Designing a minibinder for an H-type lectin domain

A phenylalanine, with its flat, water-shunning ring, sits between an aspartate and a glycine on one strand of the target. That target is an H-type lectin domain-containing protein from an unclassified Brevibacillus, possibly just one domain of it.

Target sequence: MEMKTDFISFGSYSGDGPRTASKHIVFGSNVLKATAILTGTDFGFSPKKDQHLGMVNIKVDATTPDNSNIVTVTATLGVRDWSGSWDDKYEGNIYFAVIAELV

Starting binder, 80 residues: MIIRYGGGAPLRVTVSDVTAQEFTLIARDRAGRVRQRSRITRLDDDRLRVDSELELVDARDPRRRETFRYTIEVPLRRRQ

The predicted pose of the binder on its target:
């Protein structure tokens, strides 16, 4: 098995619910199987406000096509305060490790 | 918990304690402090078990910290 670590950065945003972003992780040979493991996060309200967290949605997932050396990591980030609305701006990073079995 | 915008430095992840079917991932911040320790166990060809310990530290008061532990199974998938 091989492992690569990376992160996905989310810029300041306010909008309807959590958002997603993706990143390609390239391996030296074709990927037989893969997964992504969350290894950390930092996030907060923007501009840098001291607000109490009400809800946080954080996910990572990994997909790979047949006959490919690329694993696509999709991250989800959503942050809101106790008001229950998604109208506050937030930003942050999601750190992950991709664990892959290569051909 | 109050979280401030990070300074942009990523967590550093290292591998240790490697055996035939298990290994440990250790995520550290810039100061070298362990923020997450995960033991990864291969259950079979298609499944991993993740045993993780996560430390959350209040940015305003480092003495306020909580440790979260969880165990999950994750699929080792060819595609989605």
């Amino acid at each position: 098995m091989e492992m690569k670590t990376d992160f996905i950065s989310f810029g300041s945003y306010s909008g309807d619910g959590p958002r997603t972003a993706s990143k390609h992780i390239v391996f030296g040979s074709n990927v037989l199987k893969a997964t992504a493991i969350l290894t950390g996060t930092d996030f907060g309200f923007s501009p840098k406000k001291d607000q109490h967290l009400g809800m946080v949605n954080i996910k990572v997932d990994a997909t790979t096509p047949d006959n490919s050396n690329i694993v696509t990591v999709t991250a989800t980030l959503g942050v809101r305060d106790w008001s229950g609305s998604w109208d506050d701006k937030y930003e942050g990073n999601i750190y992950f490790a991709v664990i892959a079995e290569l051909v | 918990m109050i979280i401030r915008y990070g300074g942009g430095a990523p967590l550093r992840v290292t591998v240790s304690d490697v055996t035939a079917q298990e290994f440990t991932l250790i995520a550290r911040d810039r100061a070298g402090r362990v923020r997450q320790r995960s033991r990864i166990t291969r259950l079979d060809d298609d499944r991993l078990r993740v045993d993780s310990e996560l430390e959350l530290v209040d940015a305003r008061d480092p003495r306020r910290r909580e440790t979260f532990r969880y165990t999950i199974e994750v699929p080792l998938r060819r595609r989605q």

All structures and binding changes here come from a computer model's assessment of predicted interfaces, and none is measured. Each step mutates the baseline, the best binder so far, and is compared with it.

1. Problem: Do G6→E and L76→Y help or hurt? Solution: They help greatly in the prediction, and both enter the baseline. The starting binder cannot be placed reliably on the target. Now E6 pairs its backbone with target M3 and forms a salt bridge with target K4. Y76 rests against target M1, K33, A34, T35, I99 and E101, hydrogen bonding to the E101 backbone. Either or both could be anchoring the complex.

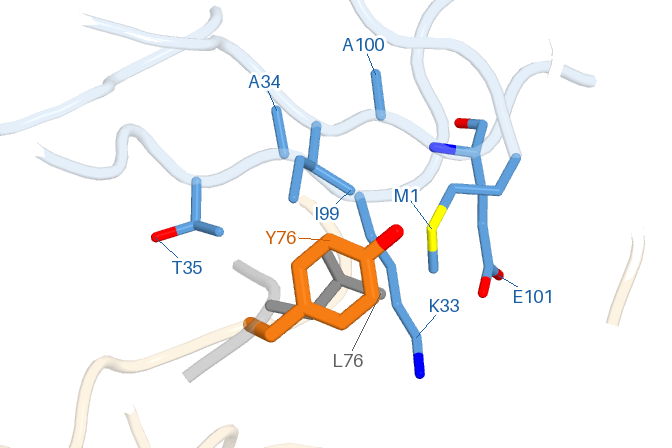
L76→Y beside target M1, K33, T35, I99 and E101, with the old side chain gray, the new one orange and target residues blue. The close-ups each come from a single predicted structure, whose polar contacts are dashed; the text counts only contacts that most of the models share.

2. Problem: Should V18→D with V57→T be avoided? Solution: Yes, predicted binding drops sharply, so neither is kept. Binder V18 has no lasting target contact, and V57 only brushes target T41, D42 and F43. With both valines made polar, the model finds no dependable placement. Such sparse contacts do not explain the collapse.

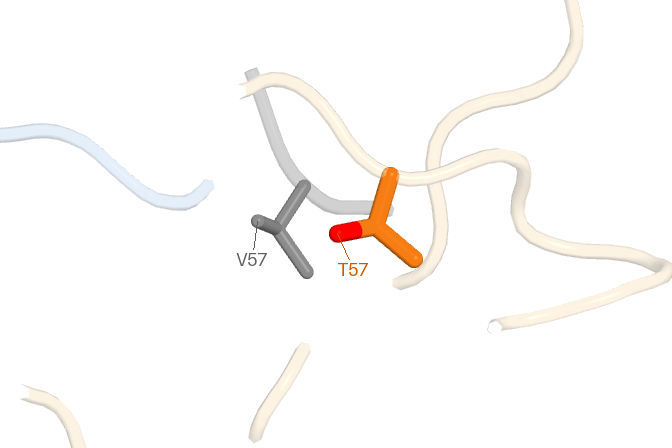
V57→T, with no target residue near enough to draw.

3. Problem: Is binding enhanced by R4→W with D45→Q? Solution: No, it is predicted to be greatly diminished, and the baseline stands. R4 pairs its backbone with target M1 and M3 and forms a salt bridge with E2. The binder shifts, leaving W4 just grazing target D42, while Q45 retains the backbone hydrogen bond to target K33. Losing the strand pairing and charge match is a plausible cause.

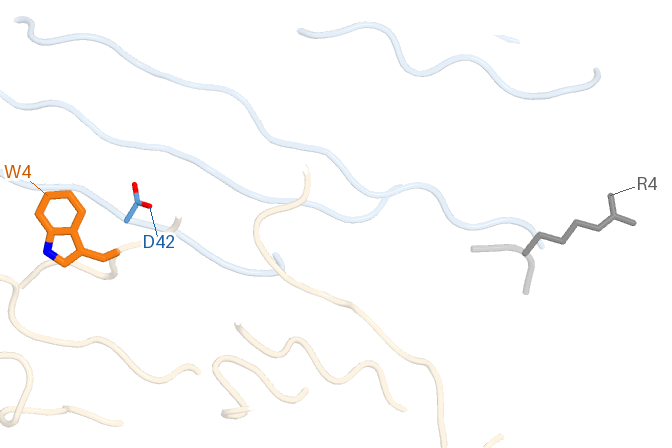
R4→W near target D42, with the old binder laid onto the new pose.

4. Problem: In your opinion, do V13→L and D61→N push affinity up or down? Solution: Down, by prediction, so both are dropped. The longer L13 adds target T39 to valine's contact with T5, but binder V15 loses target M3. Binder position 61 makes no persistent contact either way. Leucine may crowd its neighbours, though it is not tested alone.

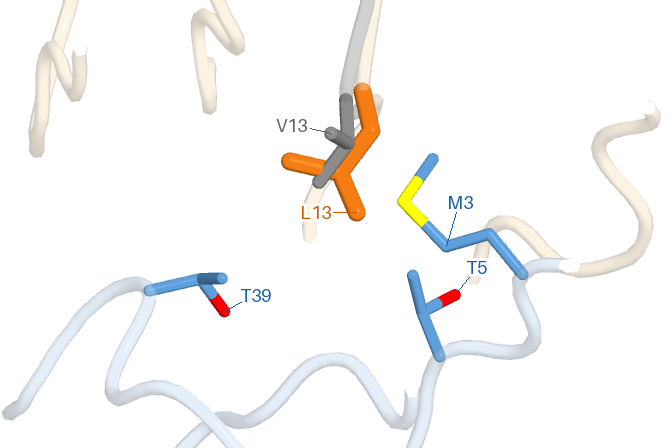
V13→L beside target M3, T5 and T39.

5. Problem: Do L25→Q and V57→I help or hurt? Solution: They hurt badly in the model and are discarded. L25 lies against target M3, whereas Q25 only skims M3, I37, T39 and A97, and the salt bridge from binder R4 to target E2 disappears. I57 gains backbone pairing with target F43. A polar amide probably suits the greasy patch around M3 poorly, but the pair shares the result.

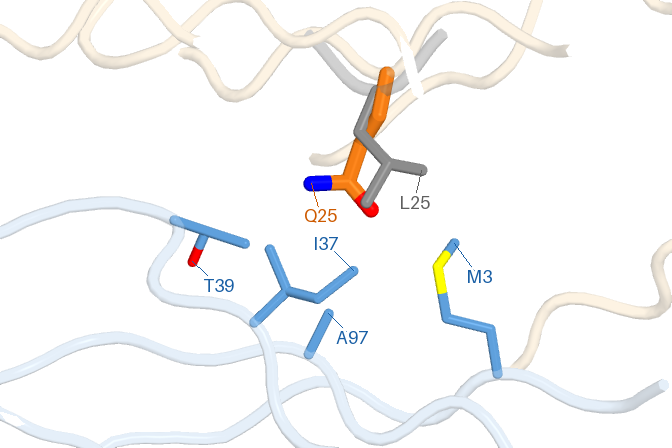
L25→Q among target M3, I37, T39 and A97.

6. Problem: Should M1→T with Y76→H be avoided? Solution: Yes, computed binding drops steeply, and the baseline stays. Binder M1 touches the target's own M1, and Y76 covers the patch around target I99. After mutation, no trustworthy complex emerges. Both replacements are smaller and more polar, so either could weaken the hold here.

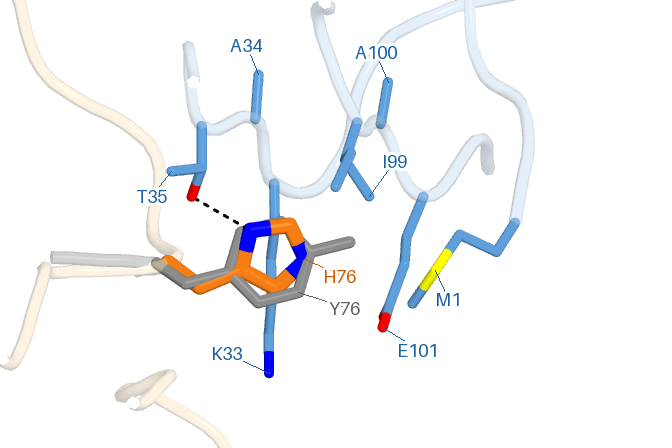
Y76→H with target M1, K33, T35, I99 and E101.

7. Problem: Is binding enhanced by D58→E? Solution: No, it is predicted to be essentially unaltered, and D58 stays. Aspartate grazes target F43, and the longer glutamate grazes L53 too. The same charge with only glancing contact seems to make little difference.

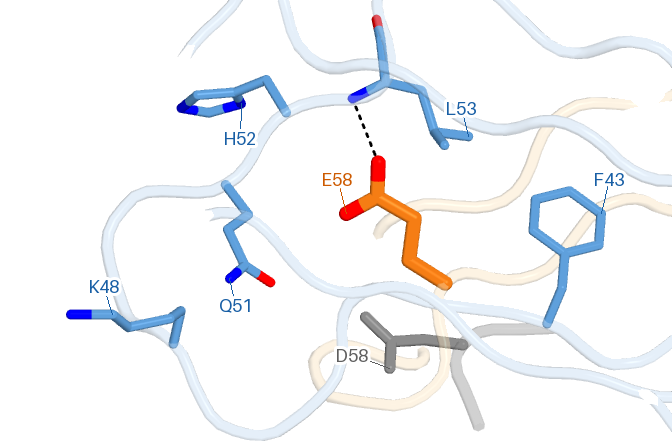
D58→E near target F43, K48 and L53.

8. Problem: Would you say Y5→L pushes affinity up or down? Solution: Up, according to the model, and L5 joins the baseline. Tyrosine contacts target M3 and T5 and hydrogen bonds to T5, while leucine keeps only M3. Binder F23 now reaches that methionine as V15 loses it. A smaller nonpolar side chain may let this cluster settle better, outweighing the lost hydrogen bond.

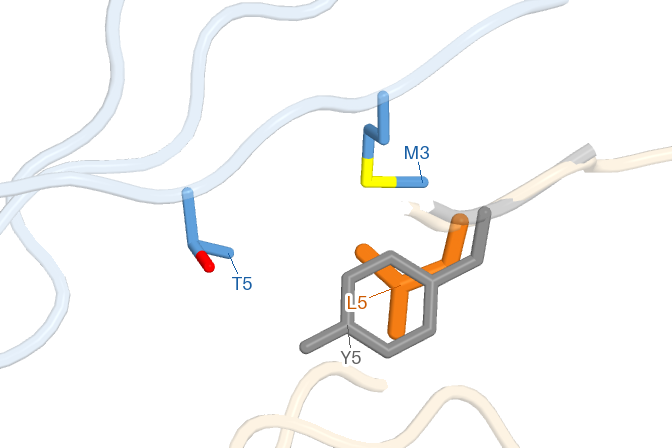
Y5→L beside target M3 and T5.

9. Problem: Does Y70→I help or hurt? Solution: It hurts predicted binding, so Y70 remains. Tyrosine only brushes target L38, and isoleucine makes no regular contact. However, binder Q36 loses its hydrogen bond to the target T39 backbone, and binder L54 leaves target G40 and T41. The ring may brace residues that do the binding.

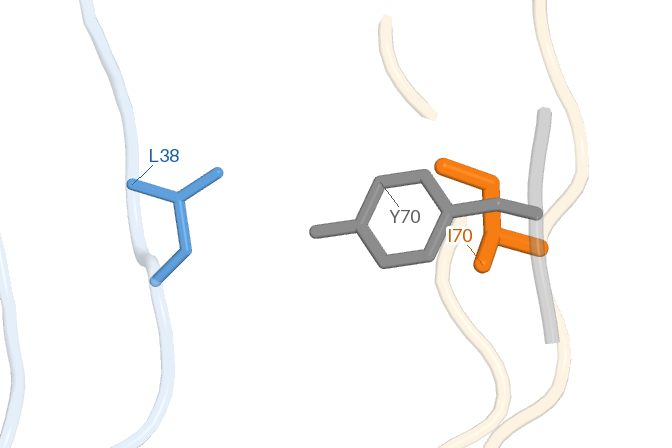
Y70→I near target L38.

10. Problem: Should E6→N be avoided? Solution: Yes, modelled binding drops, and E6 is retained. Glutamate pairs its backbone with target M3 and T5 and forms a salt bridge with K4. The shorter, neutral asparagine loses all this and merely grazes T5. The charge match probably helps hold the strands in register.

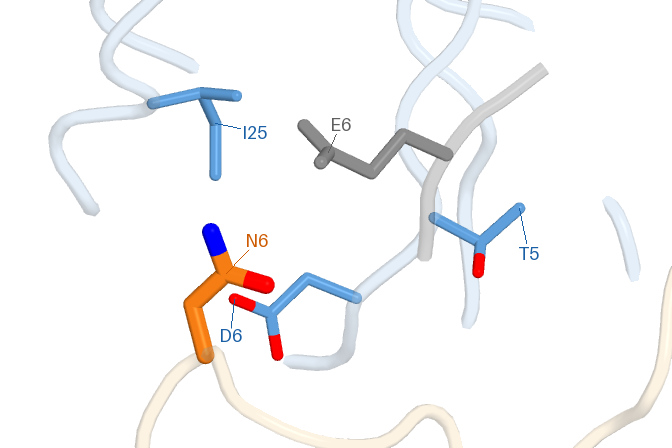
E6→N near target T5, D6 and I25, with the old binder laid onto the new pose.

11. Problem: Is binding enhanced by Y76→H with R78→K? Solution: No, it is diminished in the prediction, and neither is adopted. H76 keeps much of tyrosine's footprint and hydrogen bonds to target T35 and E101, but no longer rests against E101 or bonds to its backbone. K78 trades target L32 for T64 and a salt bridge with D66. Together with step 6, this suggests that the larger ring fits better, although histidine is never tested alone.

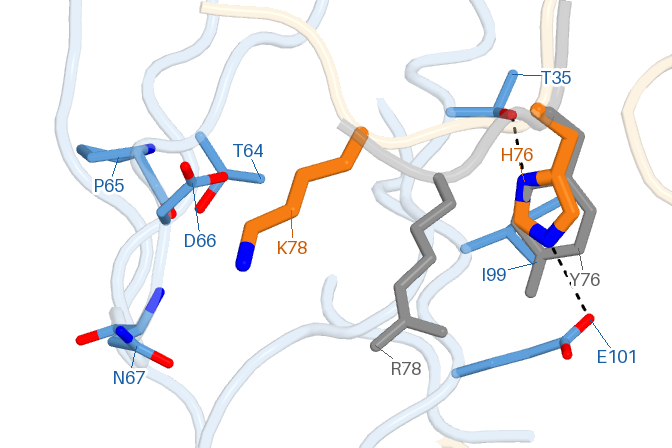
Y76→H and R78→K near target T35, T64, D66, I99 and E101.

12. Problem: What is your view on whether P10→G pushes affinity up or down? Solution: Neither direction, the model suggests, so P10 stays. Proline sits against the rings of target F7 and Y95. Flexible glycine gives these up and, along with binder G7 and A9, pairs its backbone with target T5, which binder E6 releases. The gains and losses appear to cancel.

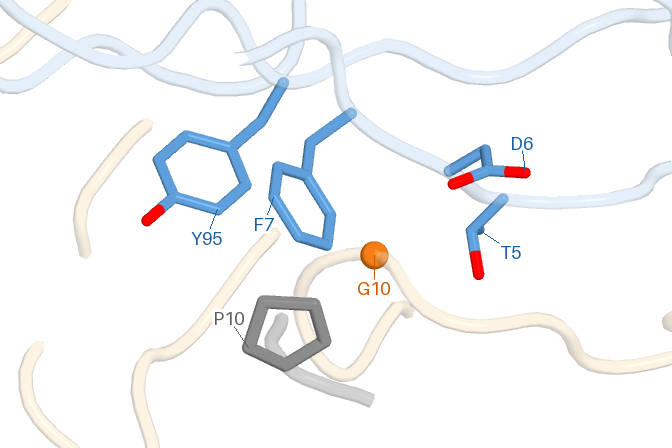
P10→G near target T5, F7 and Y95, with the old binder laid onto the new pose.

13. Problem: Does A59→L help or hurt? Solution: It helps predicted binding and enters the baseline. Alanine scarcely reaches target F43. Leucine nestles against D42, F43 and E91, and both it and binder V57 now pair their backbones with F43. The larger nonpolar side chain probably covers the ring and steadies this strand contact.

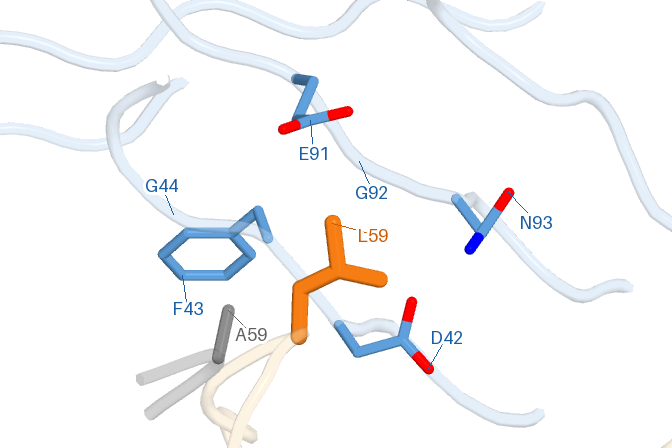
A59→L beside target D42, F43 and E91.

14. Problem: Should L5→Y with G7→P be avoided? Solution: Yes, predicted binding falls heavily, and both are rejected. Position 5 still contacts target M3 and position 7 still grazes T5, but binder E6 loses its backbone bond to T5 and binder F23 leaves M3. Tyrosine undoes step 8, and proline, lacking a backbone NH, may also disrupt the strand.

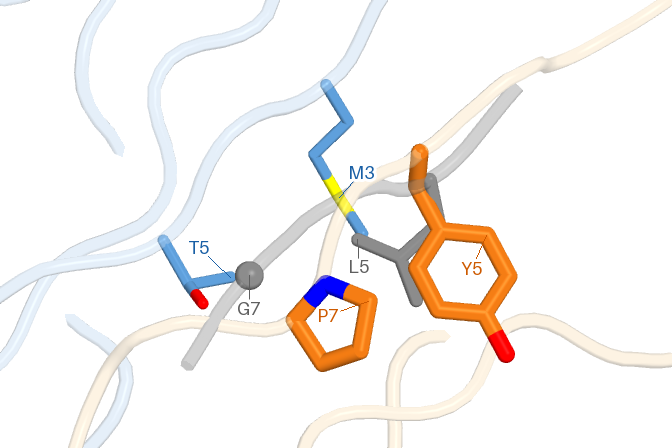
L5→Y and G7→P beside target M3 and T5.

15. Problem: Is binding enhanced by L25→F? Solution: No, the model finds it strongly diminished, and L25 remains. Phenylalanine adds target T39 to leucine's contacts with M3 and I37, yet binder V15 loses M3, A27 loses T39 and V57 loses D42. The ring probably crowds the interface. Read alongside step 5, this site seems to need both modest size and nonpolar character.

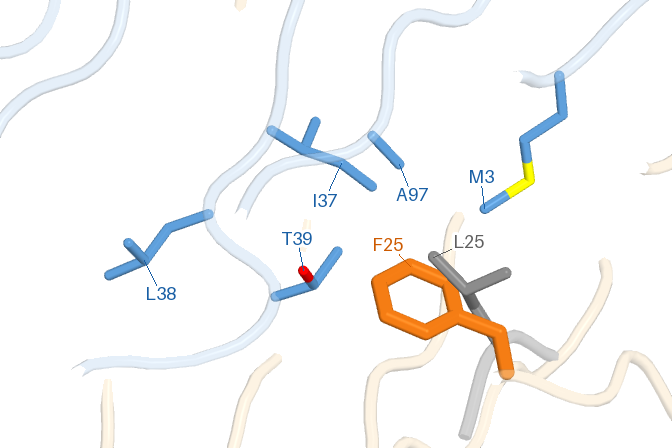
L25→F among target M3, I37 and T39.

16. Problem: Do you think R35→Y and E55→Q push affinity up or down? Solution: Up, as computed, and both join the baseline. R35 forms a salt bridge with target D42. Y35 hydrogen bonds to D42 instead and spreads across G40, T41, D42 and Y95. Position 55 only brushes target T41 either way. The ring's broader contact is a likely explanation, though the two mutations are not separated.

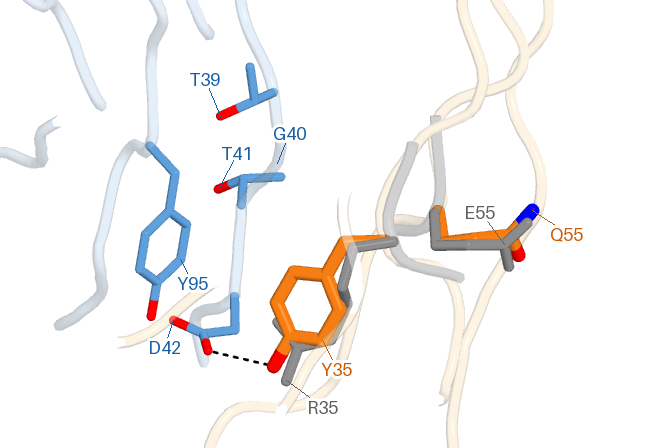
R35→Y and E55→Q near target G40, T41, D42 and Y95.

17. Problem: Do R4→K and L48→M help or hurt? Solution: Neither, by prediction, so the baseline holds. K4 preserves backbone pairing with target M1 and M3 but loses the salt bridge to E2. M48 settles against target M1 and I99, where leucine only skims T35 and I99. The two effects may offset each other.

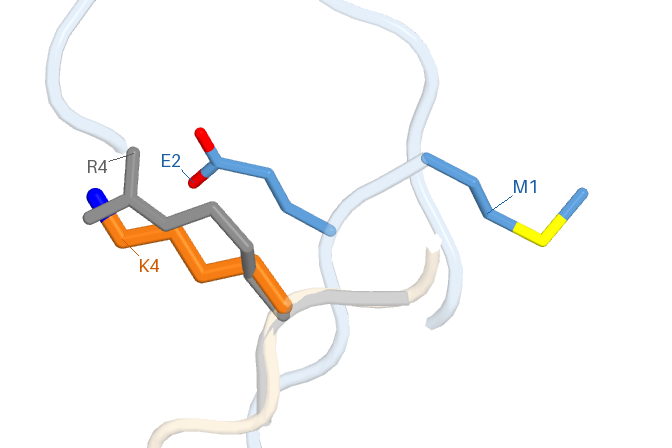
R4→K beside target M1 and E2.

The best design comes from step 16 and carries Y5→L, G6→E, R35→Y, E55→Q, A59→L and L76→Y. It is predicted to bind far better than the start, with a confidently modelled interface.

Final binder: MIIRLEGGAPLRVTVSDVTAQEFTLIARDRAGRVYQRSRITRLDDDRLRVDSELQLVDLRDPRRRETFRYTIEVPYRRRQ

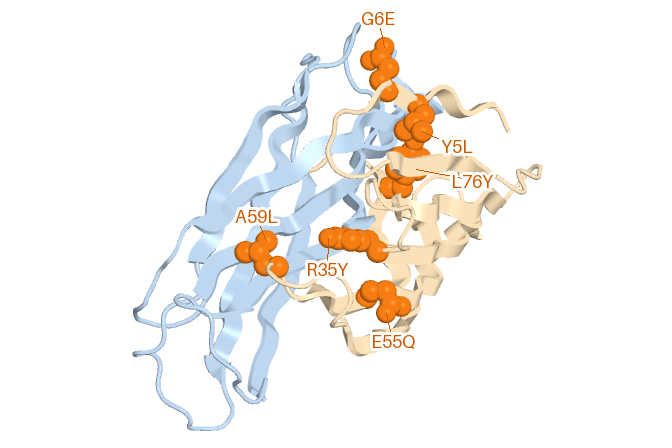
The final complex, with the target pale blue, the binder pale orange and side chains that differ from the start as orange spheres.

What does this target want? The predictions favor a binder strand paired with target M1 to T5, with a positive residue at binder position 4 beside target E2 and glutamate at 6 facing target K4. Around target M3 they favor medium-sized nonpolar side chains, with leucine at binder positions 5 and 25. Binder L59 suits target F43, and Y70 appears to give indirect support. Tyrosines at binder positions 35 and 76, each introduced with another mutation, combine broad contact with hydrogen bonding near target D42 and E101 respectively.

The predictions argue against extra bulk at binder positions 5 and 25, a neutral asparagine at 6 and isoleucine at 70. Less certainly, since these come only in pairs, they disfavor tryptophan at 4, proline at 7, glutamine at 25 and histidine at 76.